Engineer: The target is a DUF2809 domain-containing protein from Pseudomonadota.

Target sequence: MQLKSAREGFFLAGLYNFIGVLSFTQFFTDTTLIDNDPIVFSWLGQISILLWGLAYWSVAKRFWQVPVLLWVFCVEKLVYFGAWLHWLLTTPEKLDVLAGQSMVYFCFFASYGFGDFLFAIFFARVAVGSMRGKFEI

Starting minibinder: SMLDKLVGILEEVEAKVGPDDDEQEMLLYNVRKLKAAGGENNVDMVQFARRLTIKKAKEVAAAQAQ

Predicted complex (target, then binder):
Amino acid sequence: MQLKSAREGFFLAGLYNFIGVLSFTQFFTDTTLIDNDPIVFSWLGQISILLWGLAYWSVAKRFWQVPVLLWVFCVEKLVYFGAWLHWLLTTPEKLDVLAGQSMVYFCFFASYGFGDFLFAIFFARVAVGSMRGKFEI
Amino acid sequence: SMLDKLVGILEEVEAKVGPDDDEQEMLLYNVRKLKAAGGENNVDMVQFARRLTIKKAKEVAAAQAQ
């Protein structure tokens, strides 16, 4: 993986977290996220997602020095992926209700964990590259 | 040793591009890390480090010629 592509990935990961929270809460005025999954999207959960985004941005220029932290990011994304799968499997009726209420929130809840999984793979790949010192330039 | 030569080349490149070139900083960090780990016997990593060091040095030389 090239160094430039890895830095862009950290930027996009932070943007993904910020856009996900800010857009789908309409800048904290809409309660659809917390009403449907208060474990992940509690007020503390929303703040935590933003803080993880800031953490990704904070290491974008030095990620190759902190491979263990990148594994923490990988695990963090897998936790959100797992929480999303758990929600889908244990409360599938909520997704049907969302389909009748809002296509936007239906699409969000149907898919957001897939994005977390892809970023988990990204963080794992960059962590391995950082541990081995193998980056393309 | 080869790793000592690569560090020397990258330090000369650093003098030309300054401290804010991320590719240069990453290369120098990783070559120093490989050297500190006694990596002279890791032929694959030494050759990889050599290829990237030469590529970077050539790119910097080409940029300064323009």

Analyst: All structures and binding outcomes here are predictions, with no experiments behind them.

Engineer: The first step is L27S/L52V. Binder L27, on helix 2, rests against target I137, while L52, on helix 3, grazes target F135, E136 and I137.

Analyst: Predicted affinity is lower than the start's, and no reliable pose emerges. Shrinking both leucines probably removes hydrophobic cover around target I137.

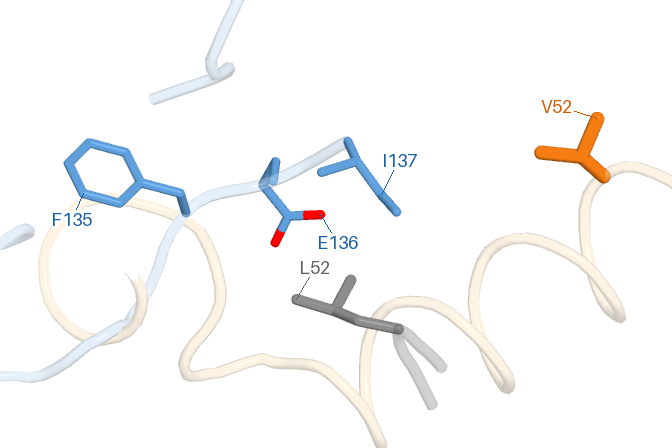
L52V overlaid on the earlier pose near target F135, E136 and I137, with the old side chain gray, the new one orange and target residues blue. Only one of the repeated predictions is pictured each time, with dashes for its possible hydrogen bonds; the text follows the consensus of the predictions, so the two can differ.

Engineer: Back on the start, what about E23I/K55F? E23 touches target L3 and I137; K55 lies against I137 and hydrogen-bonds to its backbone.

Analyst: It underperforms in silico, with no dependable placement. Phenylalanine cannot donate lysine's hydrogen bond, though either swap could be responsible.

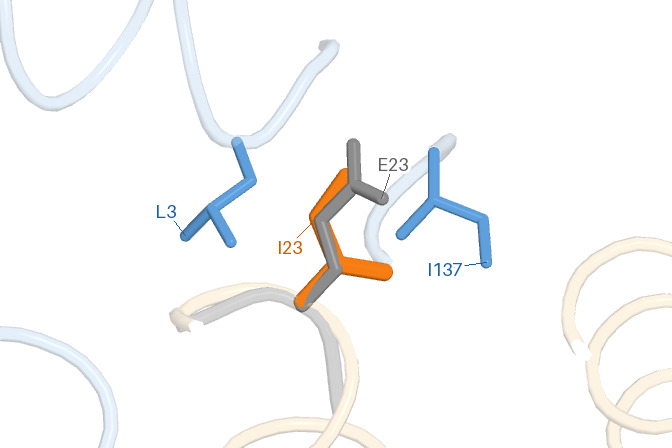
E23I overlaid on the earlier pose, beside target L3 and I137.

Engineer: E23A/E25G changes that same glutamate and another that leans on target W64.

Analyst: The predicted effect is negative, and the pose is uncertain. Both replacements offer less surface, and glycine may loosen helix 2.

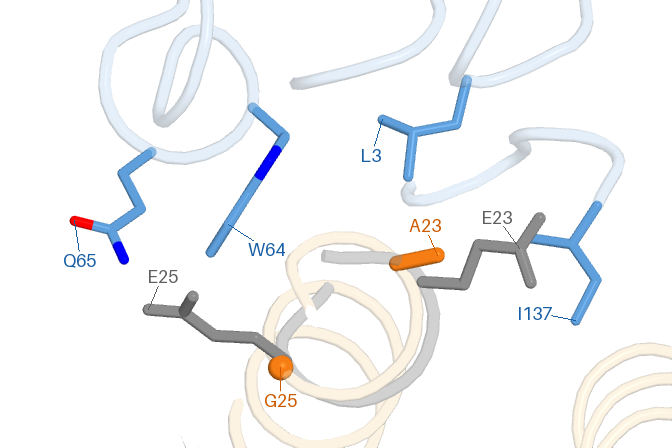
E23A/E25G on the earlier pose, with target L3, W64, Q65 and I137.

Engineer: And E23K/F48S? Binder F48, on helix 3, lies against target K134.

Analyst: Predicted affinity drops, with no clear docking. Serine probably gives up packing along that lysine, while the charge reversal at 23 may also cost something.

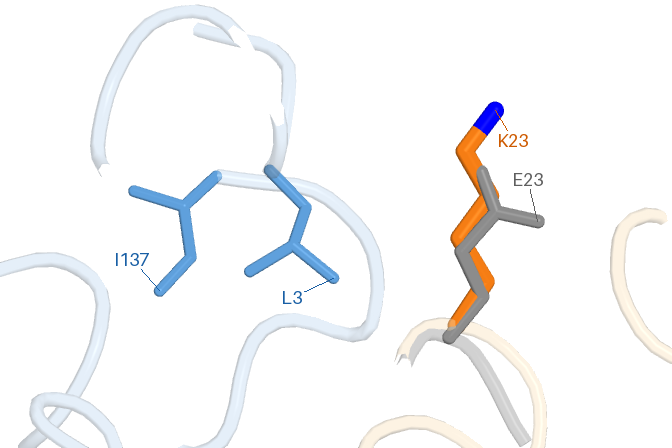
E23K beside target L3 and I137.

Engineer: In G8E/N30K, G8 on helix 1 has no stable target contact, and N30 on helix 2 meets target G133.

Analyst: This underperforms in silico, so the start remains the working design. The pose is unresolved, but a long, charged lysine may fit poorly against that loop.

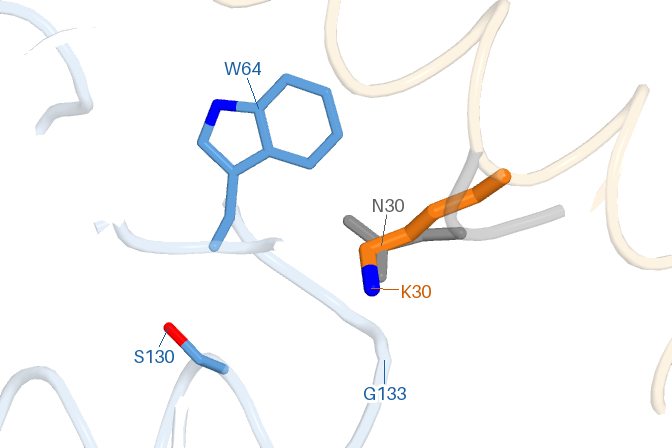
N30K near target W64, S130 and G133.

Engineer: Q24T/N30Q changes the same asparagine, plus a helix 2 glutamine with no lasting target contact.

Analyst: Predicted affinity is far higher, and this becomes the working design. Q30 keeps the contact with target G133 and hydrogen-bonds to the F135 backbone; T24 still has no steady partner. Binder D22 gains packing against target W64, while binder R51 and L52 engage target E136 by a salt bridge and packing, respectively. Binder E25 leaves target W64, and binder D44 loses its bridge to target K134. Glutamine's reach may help, or T24 may act indirectly; the pair cannot separate them.

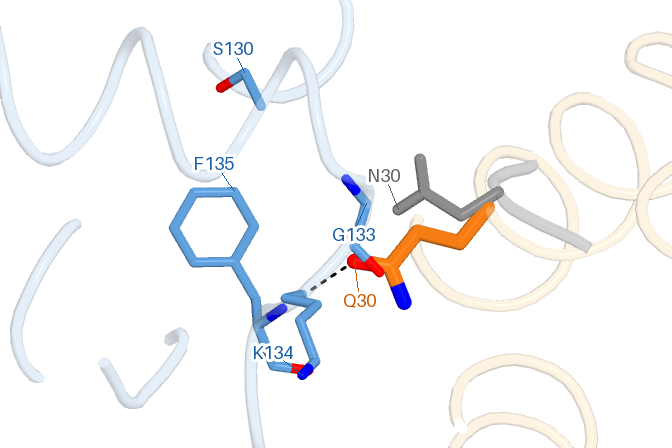
N30Q with target S130, G133, K134 and F135.

Engineer: From there, Y29L/Q30S? Y29 sits against target W64 and Q65, and Q30 has that backbone bond.

Analyst: The predicted effect is strongly negative, leaving no trustworthy pose. Leucine lacks an aromatic face for the tryptophan, and serine may be too short to reach the loop.

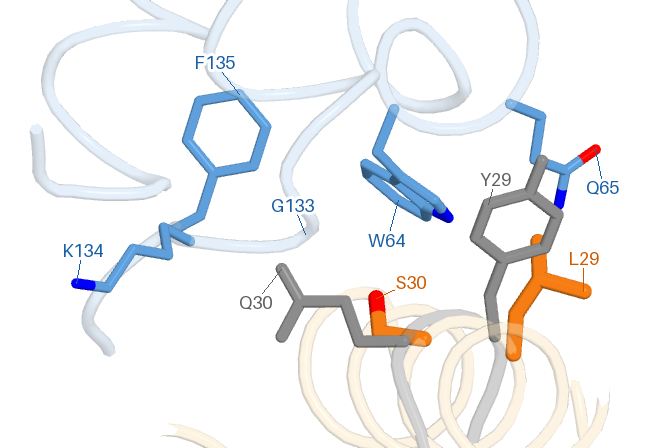
Y29L/Q30S on the earlier pose, with target W64, Q65, G133 and F135.

Engineer: How about E23D/M26Y? E23 touches target L3 and I137, and M26, also on helix 2, nestles among target L3, W64 and F135.

Analyst: Predicted affinity is essentially unchanged, so the working design stays. D23 retains only target I137. Y26 keeps methionine's partners, adds target I137 and hydrogen-bonds to the G133 and F135 backbones. Binder D22 trades target W64 for a salt bridge with R62, and binder E25 touches both. However, binder Q30 and K33 lose their bonds to target F135 and S130, respectively, so gains and losses may cancel.

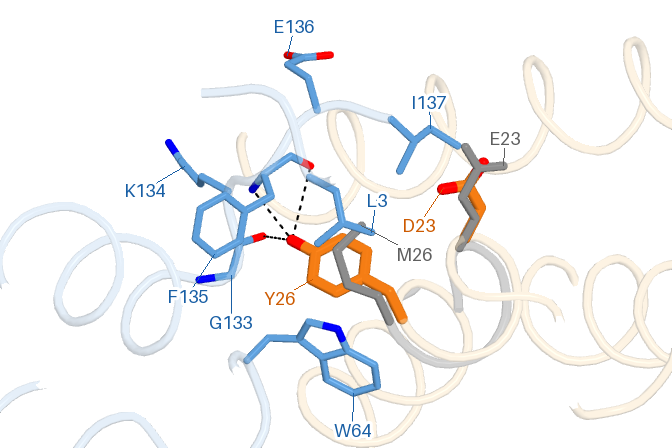
E23D/M26Y among target L3, W64, G133, F135 and I137.

Engineer: D22R/E23F alters that glutamate again, along with D22, which forms a salt bridge with target R7 and touches W64.

Analyst: It underperforms badly in silico, without a settled pose. The new arginine probably repels target R7, and phenylalanine may crowd its surroundings.

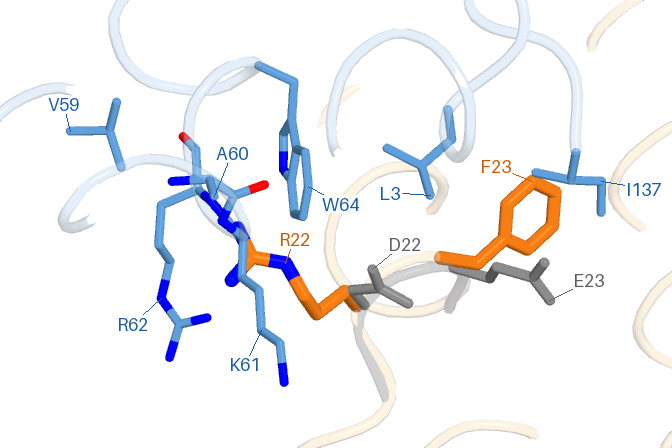
D22R/E23F on the earlier pose, near target L3, R62, W64 and I137.

Engineer: E23I/Y29S replaces the side chains facing target L3 and I137, and W64 and Q65.

Analyst: Predicted affinity falls steeply, and placement is uncertain. Losing the ring against target W64 is a plausible cause, though isoleucine may contribute.

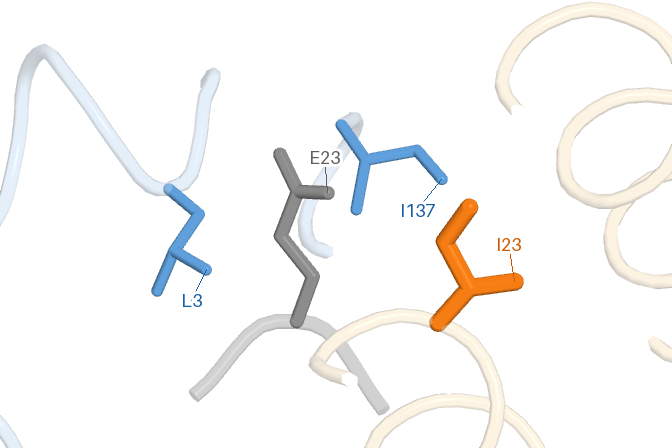
E23I on the earlier pose, next to target L3 and I137.

Engineer: What of E23W/M45D? Binder M45, on helix 3, contacts target K134.

Analyst: The predicted effect is heavily negative, with no credible pose. Aspartate could in principle pair with lysine, but likely sacrifices packing along its carbon chain. Tryptophan may also be too bulky at 23.

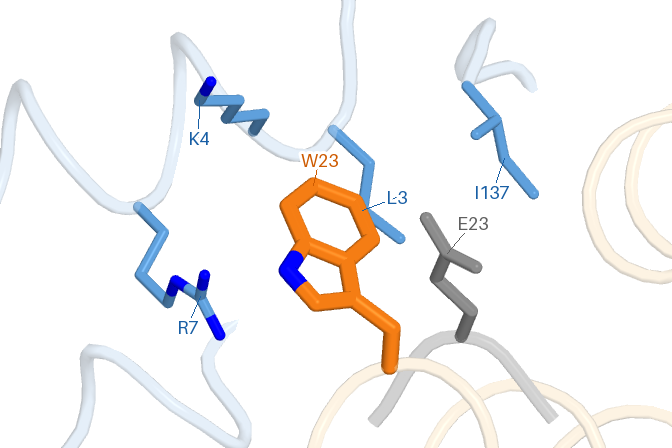
E23W near target L3, K4, R7 and I137.

Engineer: In M26S/K33Q, M26 sits among target L3, W64 and F135, while K33, further along helix 2, hydrogen-bonds to the backbones of target S130 and M131.

Analyst: This variant greatly underperforms in silico and finds no definite placement. Serine probably leaves a hydrophobic hollow unfilled, and glutamine may hold those carbonyls less well than lysine.

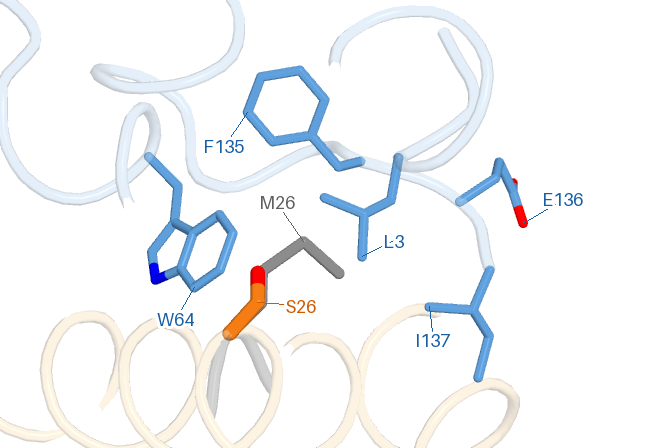
M26S on the earlier pose, among target L3, W64 and F135.

Engineer: And D22P/F48K? D22 pairs with target R7, and F48 now spans target K134, F135 and E136.

Analyst: Predicted affinity is much lower, with the pose unresolved. Proline cannot make the salt bridge, and lysine would put positive charge beside target K134; both could hurt.

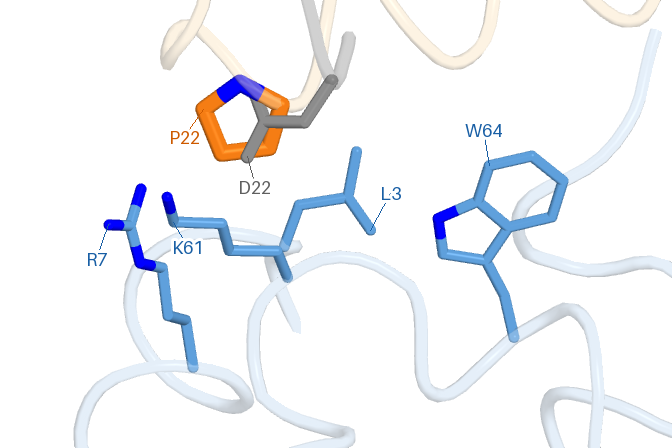
D22P near target L3, R7, K61 and W64.

Engineer: In Q30N/A49L, Q30 touches target G133 and bonds to the F135 backbone, while A49, on helix 3, has no regular target contact.

Analyst: It outperforms the working design in silico and replaces it. N30 keeps target G133 without the hydrogen bond, L49 just brushes G133, and binder F48 loses target F135. These contacts don't explain the gain. Leucine might improve packing between the binder's helices, and the glutamine's bond appears dispensable here.

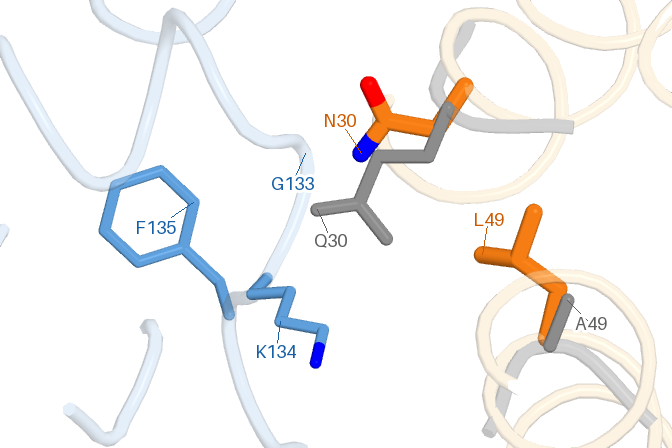
Q30N/A49L beside target G133, K134 and F135.

Engineer: On that design, D22W/N30G? D22 contacts target R7 and W64, and N30 meets target G133.

Analyst: The predicted effect is sharply negative, and no reliable pose remains. Likely causes are the missing charge opposite target R7 and a helix destabilized by glycine.

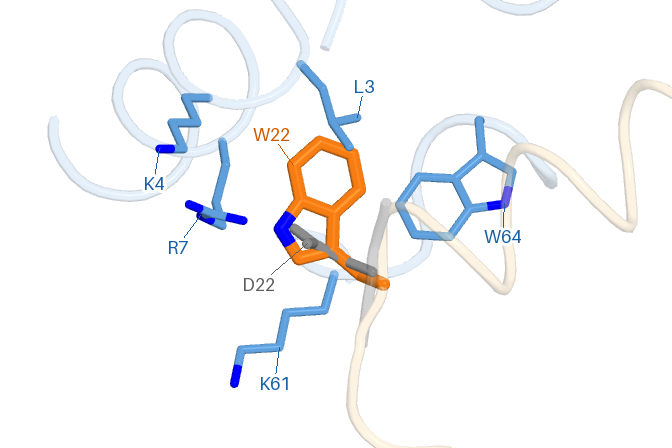
D22W on the earlier pose, near target L3, R7, K61 and W64.

Engineer: M26Y/N30Q changes the methionine among target L3, W64 and F135, and the asparagine against target G133.

Analyst: Predicted affinity is lower, so neither swap is kept. Y26 again adds target I137 and bonds to the G133 and F135 backbones, while Q30 only touches G133. Binder L27 gains target I137, but binder E23 loses target L3, and binder K33 loses both backbone bonds. Both tyrosine variants cost K33 some bonding, so the larger ring may shift helix 2.

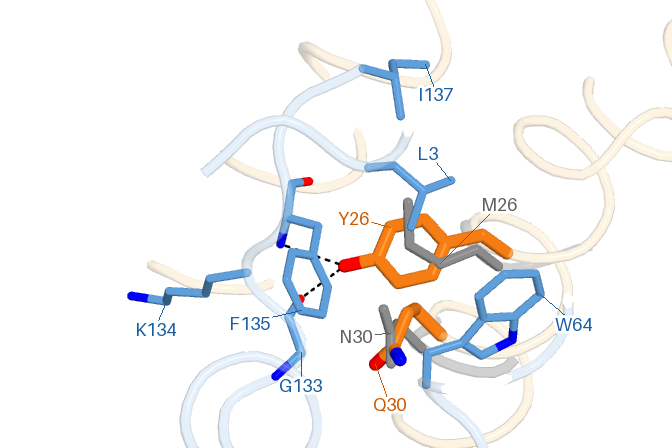
M26Y/N30Q with target L3, W64, G133, F135 and I137.

Engineer: What about Y29I/F48D? Y29 rests on target W64 and Q65, and F48 on target K134 and E136.

Analyst: It underperforms by a wide margin in silico, with no convincing pose. Removing both rings probably strips away packing, and aspartate may repel target E136.

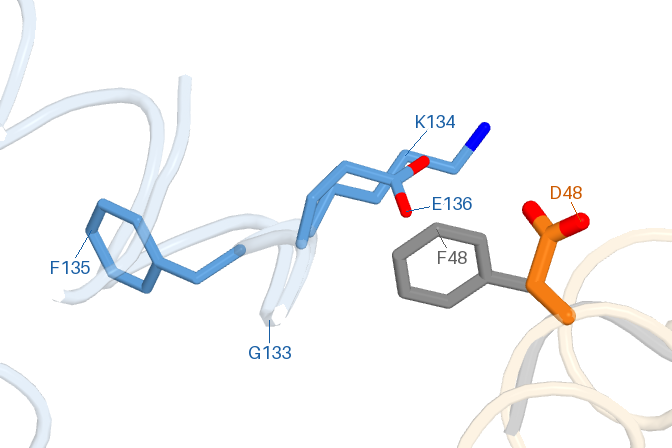
F48D on the earlier pose, beside target K134, F135 and E136.

Engineer: Which design comes out best overall?

Analyst: The one carrying Q24T/A49L, with position 30 back at asparagine. Its predicted affinity is far higher than the start's, and its interface is confidently modelled.

Final sequence: SMLDKLVGILEEVEAKVGPDDDETEMLLYNVRKLKAAGGENNVDMVQFLRRLTIKKAKEVAAAQAQ

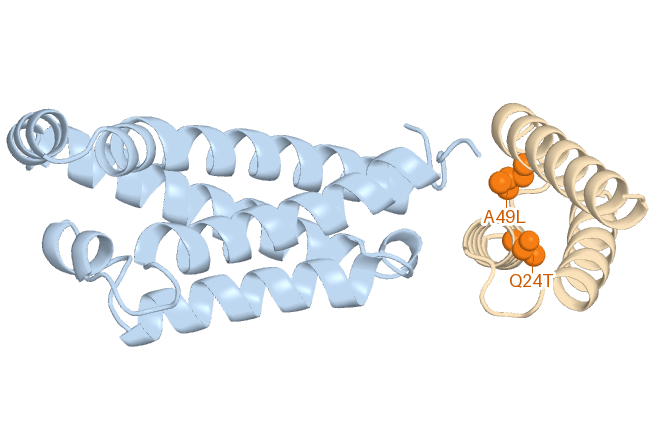
The final complex, with the target pale blue, the binder pale orange and the Q24T/A49L side chains as orange spheres.

Engineer: What does this target want from a binder?

Analyst: The predictions favor two helices covering target L3, W64 and the stretch from S130 to I137. Since swaps come in pairs, individual preferences are inferences.

On binder helix 2, they favor an acid at 22 for target R7, glutamate or perhaps aspartate at 23, methionine at 26 for the hydrophobic cluster, and an aromatic at 29 against target W64. An amide suits 30 beside target G133, and lysine at 33 reaches the target backbone.

On helix 3, they favor nonpolar M45 and F48 along target K134, R51 opposite target E136, and L52, K55 and K56 around target I137. Binder T24 and L49 accompany the predicted gains despite little direct contact.

They disfavor removing the acids at 22 and 23, stripping the rings at 29 and 48, or placing small or charged residues at hydrophobic contacts. Extra hydrogen bonds bring no predicted gain in the variants that give up existing ones.